The target is a nucleotidyltransferase from Amnibacterium.

Target sequence: MAVAIGSPQDADLVTGSSGRPRLLRWHARTYRVTDAPTPLEDALASMTTHPLPVHGWRFQGTCTHDGETLVFDVVALGAGWRVLKTYA

Starting nanobody, numbered sequentially along the chain: EVQLVESGGGLVKPGGSLRLSCAASGFTINNEFLFWFRQAPGKEREFVSAILGPDITKYADSVKGRFTISRDNAKNSLYLQMNSLRAEDTAVYYCVTHRYEGGEDYFYWGQGTLVTVSS

Co-folded model of the target and the binder:
Amino acid sequence: MAVAIGSPQDADLVTGSSGRPRLLRWHARTYRVTDAPTPLEDALASMTTHPLPVHGWRFQGTCTHDGETLVFDVVALGAGWRVLKTYA
Amino acid sequence: EVQLVESGGGLVKPGGSLRLSCAASGFTINNEFLFWFRQAPGKEREFVSAILGPDITKYADSVKGRFTISRDNAKNSLYLQMNSLRAEDTAVYYCVTHRYEGGEDYFYWGQGTLVTVSS
């Protein structure tokens, strides 16, 4: 994976000492994590007895500016993070 | 009503190729998580491949380099190109999509298409 300036789908995920998400910067907005994040591989693994080859998180984030609240699915990709999907 | 219909399964010799198709209706596939799973007789259902984003695909280790997942948004269809097929690839292959509703994950499965790899 190449890191490029102006990659609009890339996200900046800030994690705590345990590695759990605390803050997401994405699309020039900042979302504070407002739930207990779930490993994405666990959230999507109900279809099989083996872990999916995914390393990521699902969490609820609330925008610090206007209170917009979304559920985010994010994945680790190379040294960075990508938002896969949001849910209202 | 979400519907997924697989096709393209059949009998093929080892080393051969098949292309599976999955026609979706009742939703558009554009930004959805899309999966292929398979189940061989007497075995657990296992992950094969996924599209999780526009340029984000995943593969089980057992199929990497041989299988390619793709989609055609204009035809609302998901595909699995299977090359260098082996006897252990024999299985019913399922197309799967995901919905997140009311805080829960729901997965919708097609009926499956049988792939048999045999001399």

All structures and outcomes here are computed predictions, with no experimental measurement behind them.

Q: Binder Phe33 in CDR1 rests against target Leu44, Asp73, Leu84 and Lys85. In CDR2, Ile56 meets target Leu77, Arg82 and Leu84, while Tyr59 grazes target Pro53. How does p.Phe33Gln + p.Ile56Phe + p.Tyr59Val fare?

A: It is strongly disfavored by the calculation, so the starting design remains the parent, the best so far on which each round builds. No reliable binding arrangement emerges, and the three effects cannot be separated.

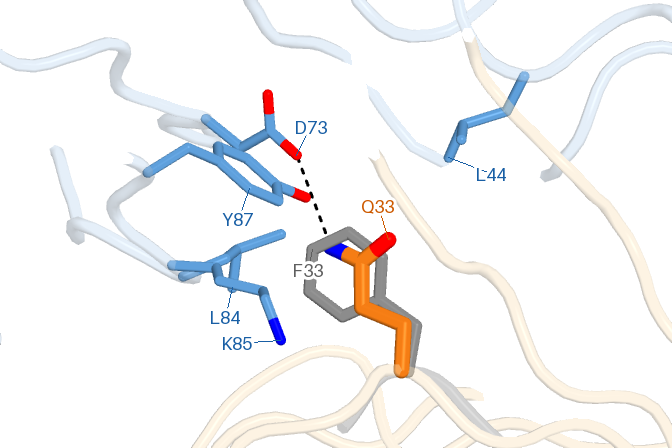
Binder p.Phe33Gln, with the old side chain gray, the new one orange, and target Leu44, Asp73, Leu84, Lys85 and Tyr87 blue. In every panel, a dashed line is a polar contact in that particular model; the text goes by what most predictions agree on, which may be fewer bonds.

Q: In CDR3, binder Tyr100 lies against target Arg58 and Tyr87. What happens when p.Tyr100Phe removes its hydroxyl?

A: The calculation has no clear preference, and the parent stays. Phe100 keeps both contacts and adds target Val71, suggesting that the ring does the packing without needing the hydroxyl.

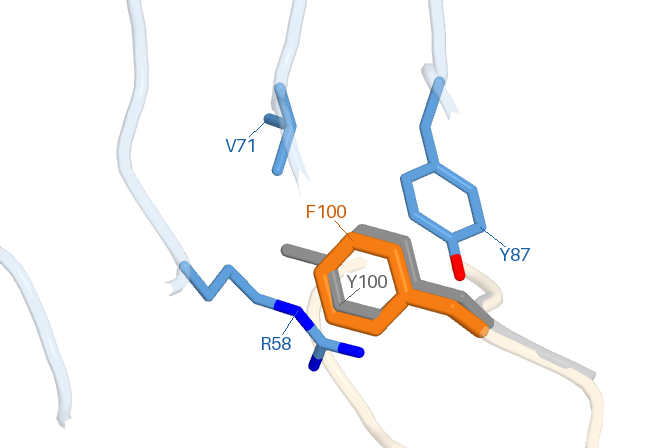
Binder p.Tyr100Phe beside target Arg58, Val71 and Tyr87.

Q: Binder Asn31 in CDR1 brushes target Lys85, and Lys58 in CDR2 just reaches target Pro53 and Val54. What comes of p.Asn31Ser + p.Lys58Tyr?

A: The pair is favored and becomes the parent. Ser31 remains peripheral, while Tyr58 settles onto target Pro53 and Val54, although binder Glu44 and Trp109 lose some packing. An aromatic ring plausibly suits this nonpolar patch better than lysine, but neither substitution is tested alone.

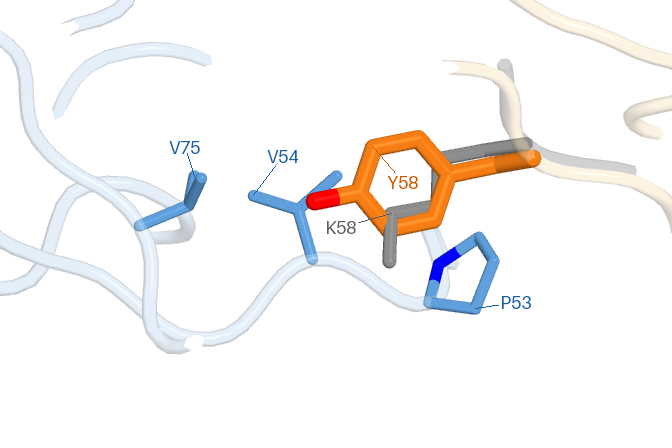
Binder p.Lys58Tyr with target Pro53, Val54 and Val75.

Q: Binder Glu32 forms a salt bridge with target Lys85, which neighboring binder Phe33 also contacts. How does p.Glu32Gln + p.Phe33Ala compare with the parent?

A: The calculation heavily disfavors it, and it is dropped. The nanobody cannot be placed with confidence. Loss of the charge, the ring or both could be responsible.

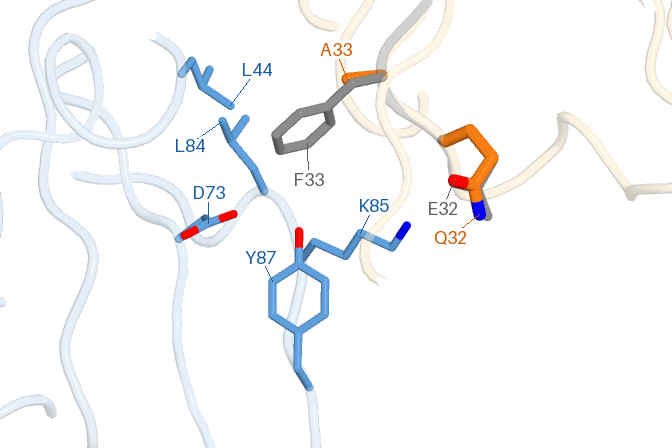
Binder p.Glu32Gln + p.Phe33Ala laid onto the parent's pose, near target Leu44, Asp73, Leu84 and Lys85.

Q: Binder Gly53 in CDR2 makes only glancing contact with target Leu84. What is the effect of p.Gly53Tyr?

A: It is disfavored by a wide margin, leaving the parent unchanged. Tyr53 merely skims target Ala4, Gly6, Ser7 and Leu84. Despite gains elsewhere, binder Phe33 loses target Asp73 and binder Ile56 loses target Leu84. The loop may need glycine's small size or backbone freedom.

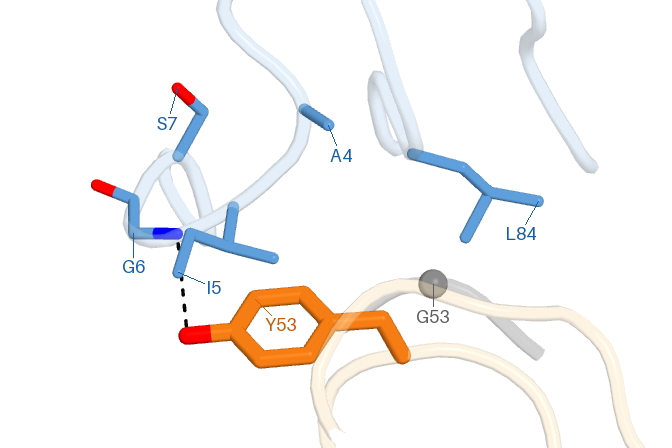
Binder p.Gly53Tyr near target Ala4, Ile5, Gly6, Ser7 and Leu84.

Q: This round makes p.Phe33Gln alone, replacing the ring that meets target Leu44, Asp73, Leu84 and Lys85. What is the result?

A: The substitution is disfavored and is not kept. Gln33 only brushes target Leu84 and Lys85. A flexible polar amide seems a poor replacement for a broad ring against leucines and the hydrocarbon stem of lysine.

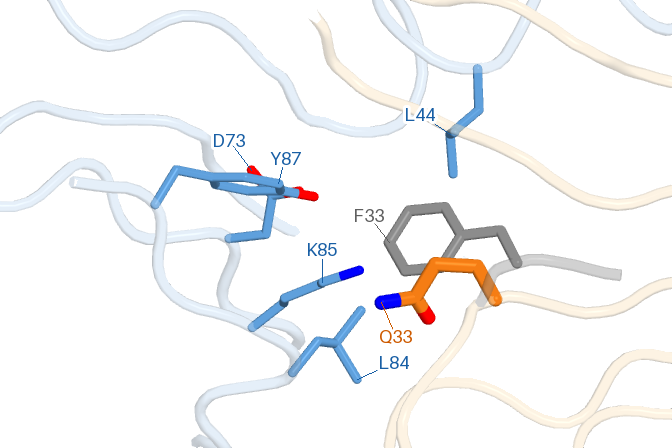
Binder p.Phe33Gln among target Leu44, Asp73, Leu84, Lys85 and Tyr87.

Q: Binder Phe33 covers the patch around target Leu84, Phe35 in CDR1 meets target Met47, and Ile56 touches target Arg82 and Leu84. Where does p.Phe33Leu + p.Phe35Ile + p.Ile56Val rank?

A: Strongly disfavored by the calculation, it is set aside. There is no dependable pose to inspect. All three side chains stay hydrophobic but shrink, so size or shape probably matters for at least one.

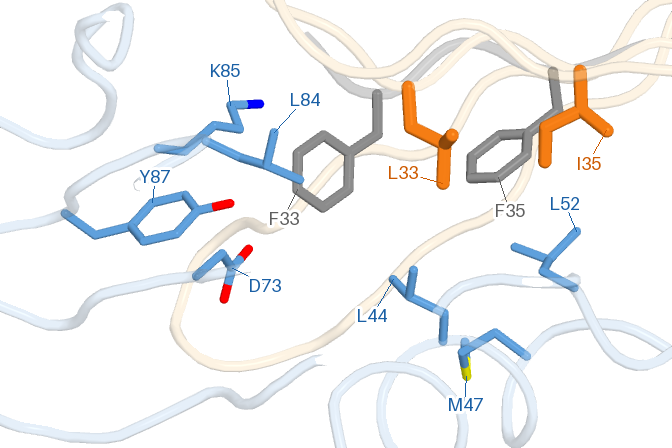
Binder p.Phe33Leu + p.Phe35Ile with target Leu44, Met47, Leu52, Asp73, Leu84 and Lys85.

Q: In the parent, binder His98 in CDR3 lightly touches target Leu44, Arg58 and Tyr87. What does p.His98Phe do?

A: It is neither favored nor disfavored, so histidine stays. Phe98 packs against target Leu44, but binder Phe33 and Phe107 lose their contacts with that leucine. The gain and losses may cancel.

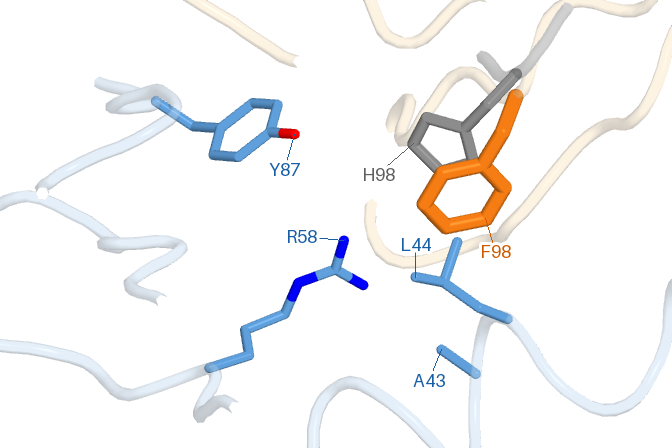
Binder p.His98Phe beside target Ala43, Leu44, Arg58 and Tyr87.

Q: Binder Leu52 in CDR2 sits against target Leu84. How does the design respond to p.Leu52Trp?

A: The calculation sharply disfavors tryptophan, and leucine is retained. Trp52 reaches target Leu44 and Val54 as well as Leu84, so the contacts do not explain the result. The bulky ring might strain the fit.

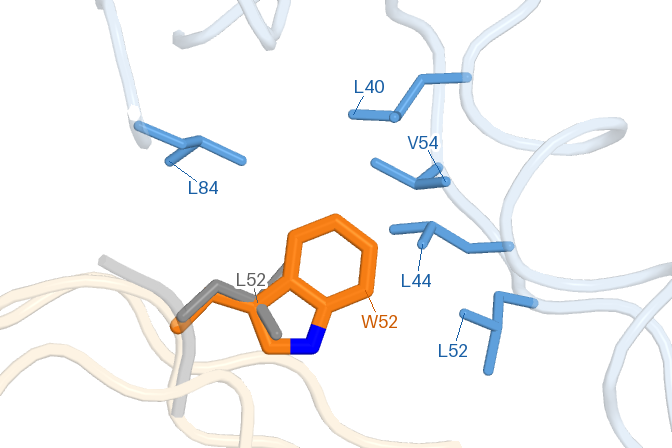
Binder p.Leu52Trp facing target Leu40, Leu44, Leu52, Val54 and Leu84.

Q: What follows when p.Phe33Asp changes the binder residue lying against target Leu44, Asp73, Leu84 and Lys85?

A: This variant is strongly disfavored and goes no further. No trustworthy pose results. Like glutamine, aspartate gives up the ring, and its charge would probably be costly beside the target's leucines and Asp73, even with Lys85 nearby.

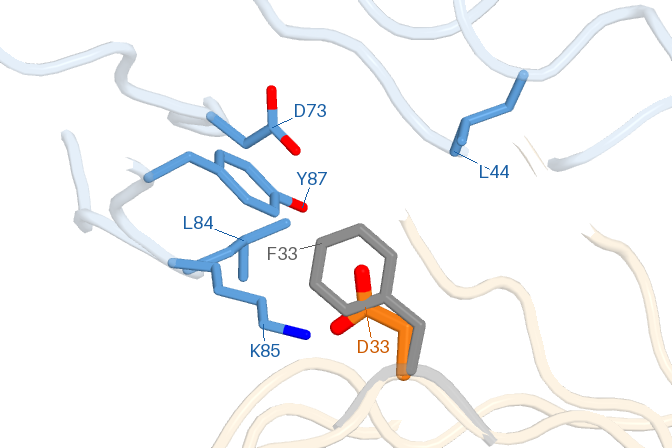
Binder p.Phe33Asp overlaid on the parent's pose, with target Leu44, Asp73, Leu84 and Lys85.

Q: Binder Ile56 contacts target Arg82 and Leu84, while Asp105 in CDR3 forms a salt bridge with target Arg58. How does p.Ile56Leu + p.Asp105Glu turn out?

A: Though both substitutions are conservative, the pair is heavily disfavored and the parent stands. Leu56 keeps target Leu84 but trades Arg82 for Val75. Glu105 preserves the bridge, and binder Phe107 loses target Leu44. Either the altered branching or the longer acid could disturb the fit.

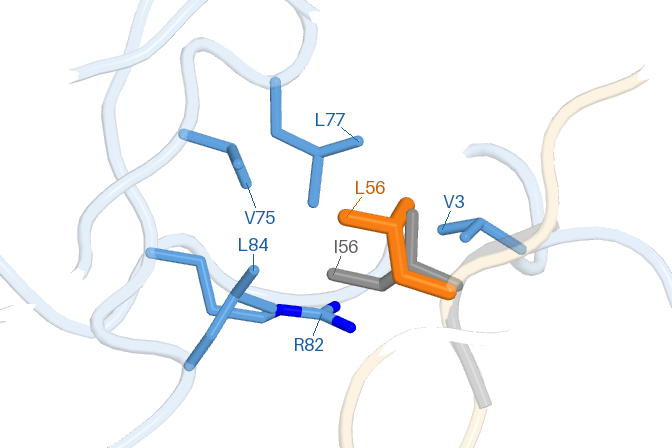
Binder p.Ile56Leu near target Val3, Val75, Leu77, Arg82 and Leu84.

Q: Binder Pro54 in CDR2 rests on target Leu84, Tyr58 on target Pro53 and Val54, and Phe107 in CDR3 on target Leu44 and Met47. What about p.Pro54Ser + p.Tyr58Gln + p.Phe107Pro?

A: By a large margin, the calculation disfavors the set, which is discarded. Ser54 has no lasting target contact, Gln58 keeps only target Pro53, and Pro107 grazes target Ser46 and Met47. Thinner packing is a likely cause, and exchanging prolines may also alter both loops.

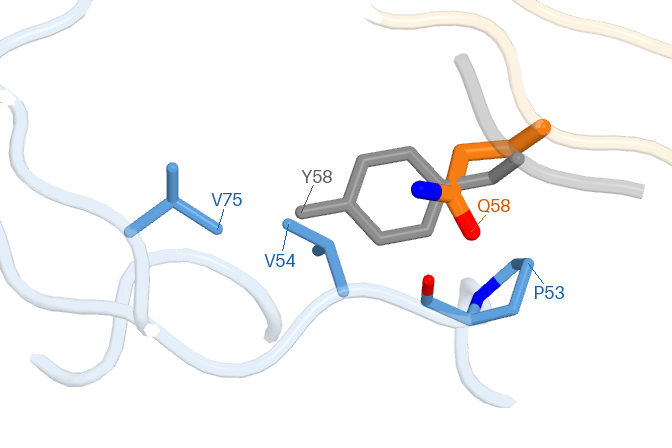
Binder p.Tyr58Gln with target Pro53, Val54 and Val75.

Q: On its own, p.Ile56Val trims one carbon from the binder side chain touching target Arg82 and Leu84. How does it compare?

A: The calculation favors it, making this the new parent. Val56 packs only against target Leu84, so added contact is not the explanation. A smaller side chain that keeps isoleucine's branching near the backbone may fit more easily. The earlier setback with p.Phe33Leu + p.Phe35Ile + p.Ile56Val therefore probably involves the lost rings.

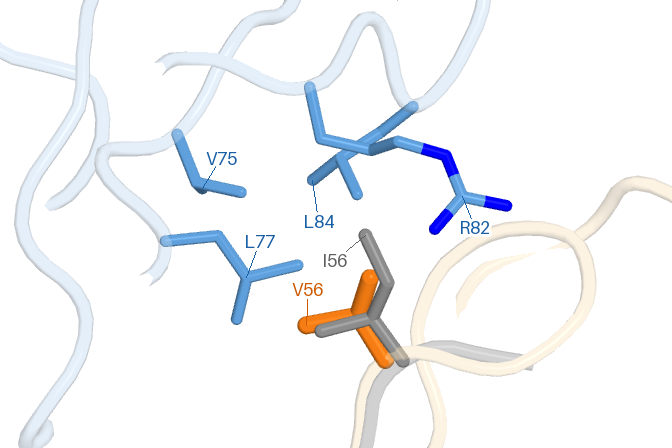
Binder p.Ile56Val beside target Val75, Leu77, Arg82 and Leu84.

Q: Binder Phe33 occupies the target Leu84 patch, Tyr58 covers target Pro53 and Val54, and Phe107 meets target Leu44 and Met47. What is the outcome of p.Phe33Val + p.Tyr58Trp + p.Phe107His?

A: The combination is strongly disfavored, and none of it is kept. Its pose is too uncertain to assign contacts. Earlier rounds make the loss of Phe33 a suspect, though the other substitutions may contribute.

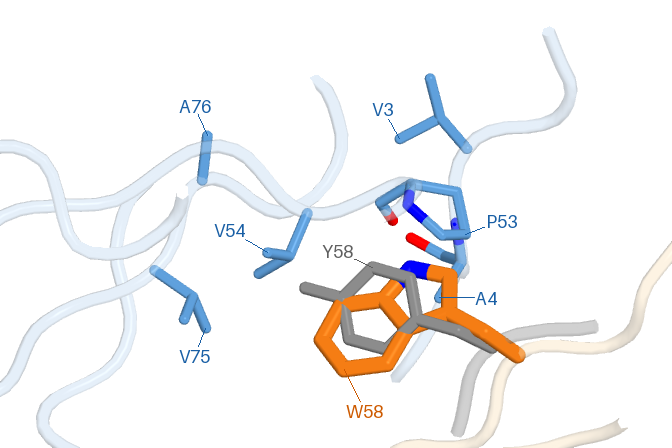
Binder p.Tyr58Trp near target Ala4, Pro53, Val54 and Val75.

Q: In CDR1, binder Ile29 has no consistent target contact and Ser31 brushes target Lys85. Binder Phe107 lies on target Leu44 and Met47. How does p.Ile29Val + p.Ser31Asn + p.Phe107Val fare?

A: Favored by the calculation, all three pass into the parent. Val29 and the restored Asn31 stay peripheral, and Val107 keeps target Met47. Binder His98 gains a hydrogen bond to the backbone of target Ala43 and packing against target Met47. The smaller Val107 may give His98 room, although this round does not isolate it.

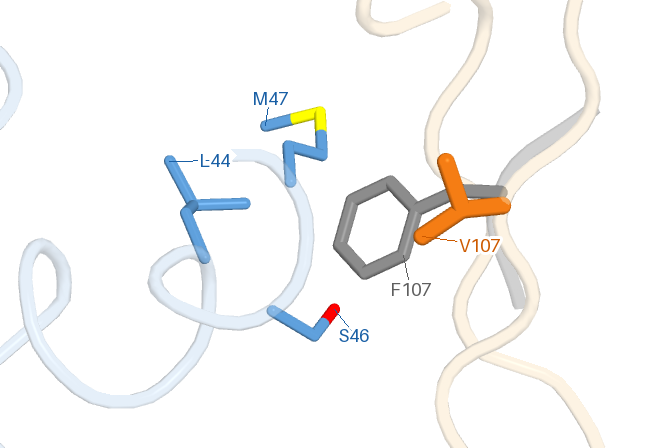
Binder p.Phe107Val with target Leu44, Ser46 and Met47.

Q: Binder Gly53 skims target Leu84, and Tyr58 now contacts target Ala4, Pro53 and Val54. What results from p.Gly53Met + p.Tyr58Phe?

A: The calculation disfavors the pair, so the parent holds. Met53 meets target Gln9 and Leu84, while Phe58 exchanges target Ala4 for Val75. Binder Pro54 loses target Leu84, and binder Asp55 loses its hydrogen bond to target Ser7. Bulk at position 53 may again shift CDR2, but the missing hydroxyl could also matter.

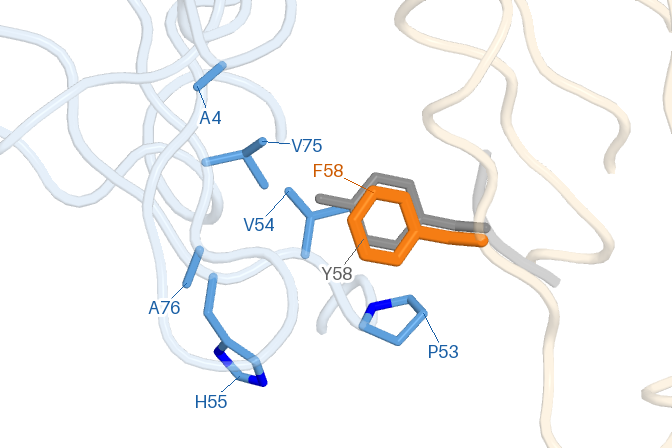
Binder p.Tyr58Phe near target Ala4, Pro53, Val54 and Val75.

The best design overall carries p.Ile29Val + p.Ile56Val + p.Lys58Tyr + p.Phe107Val. The calculation strongly favors it over the start and models its interface with confidence.

Its sequence: EVQLVESGGGLVKPGGSLRLSCAASGFTVNNEFLFWFRQAPGKEREFVSAILGPDVTYYADSVKGRFTISRDNAKNSLYLQMNSLRAEDTAVYYCVTHRYEGGEDYVYWGQGTLVTVSS

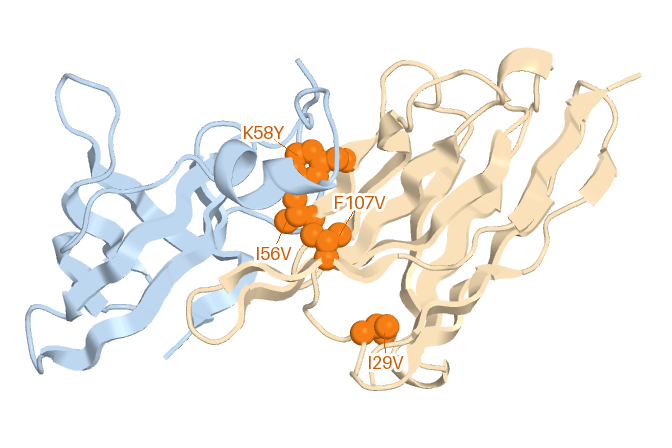
The whole final complex, with the target pale blue, the binder pale orange and side chains that differ from the start as orange spheres.

Against this target, the predictions favor closely fitted hydrophobic packing supported by charge pairs. The clearest preference is for binder Phe33, whose ring covers target Leu44, Asp73, Leu84 and Lys85. In CDR2, moderately sized Leu52, Pro54 and Val56 gather around target Leu84, and aromatic Tyr58 covers target Ala4, Pro53 and Val54. Binder Phe35, His98 and Val107 join framework Phe37 and Trp109 around target Met47, while either tyrosine or phenylalanine serves at binder position 100.

Binder Glu32, Asp55 and Asp105 pair with target Lys85, Arg82 and Arg58, respectively, and binder Thr57 hydrogen bonds to the backbone of target Ile5, though no round isolates these interactions. The predictions argue against polar or charged replacements for binder Phe33, tryptophan at 52 and bulky side chains at 53. Additional contacts alone do not make a design more favored.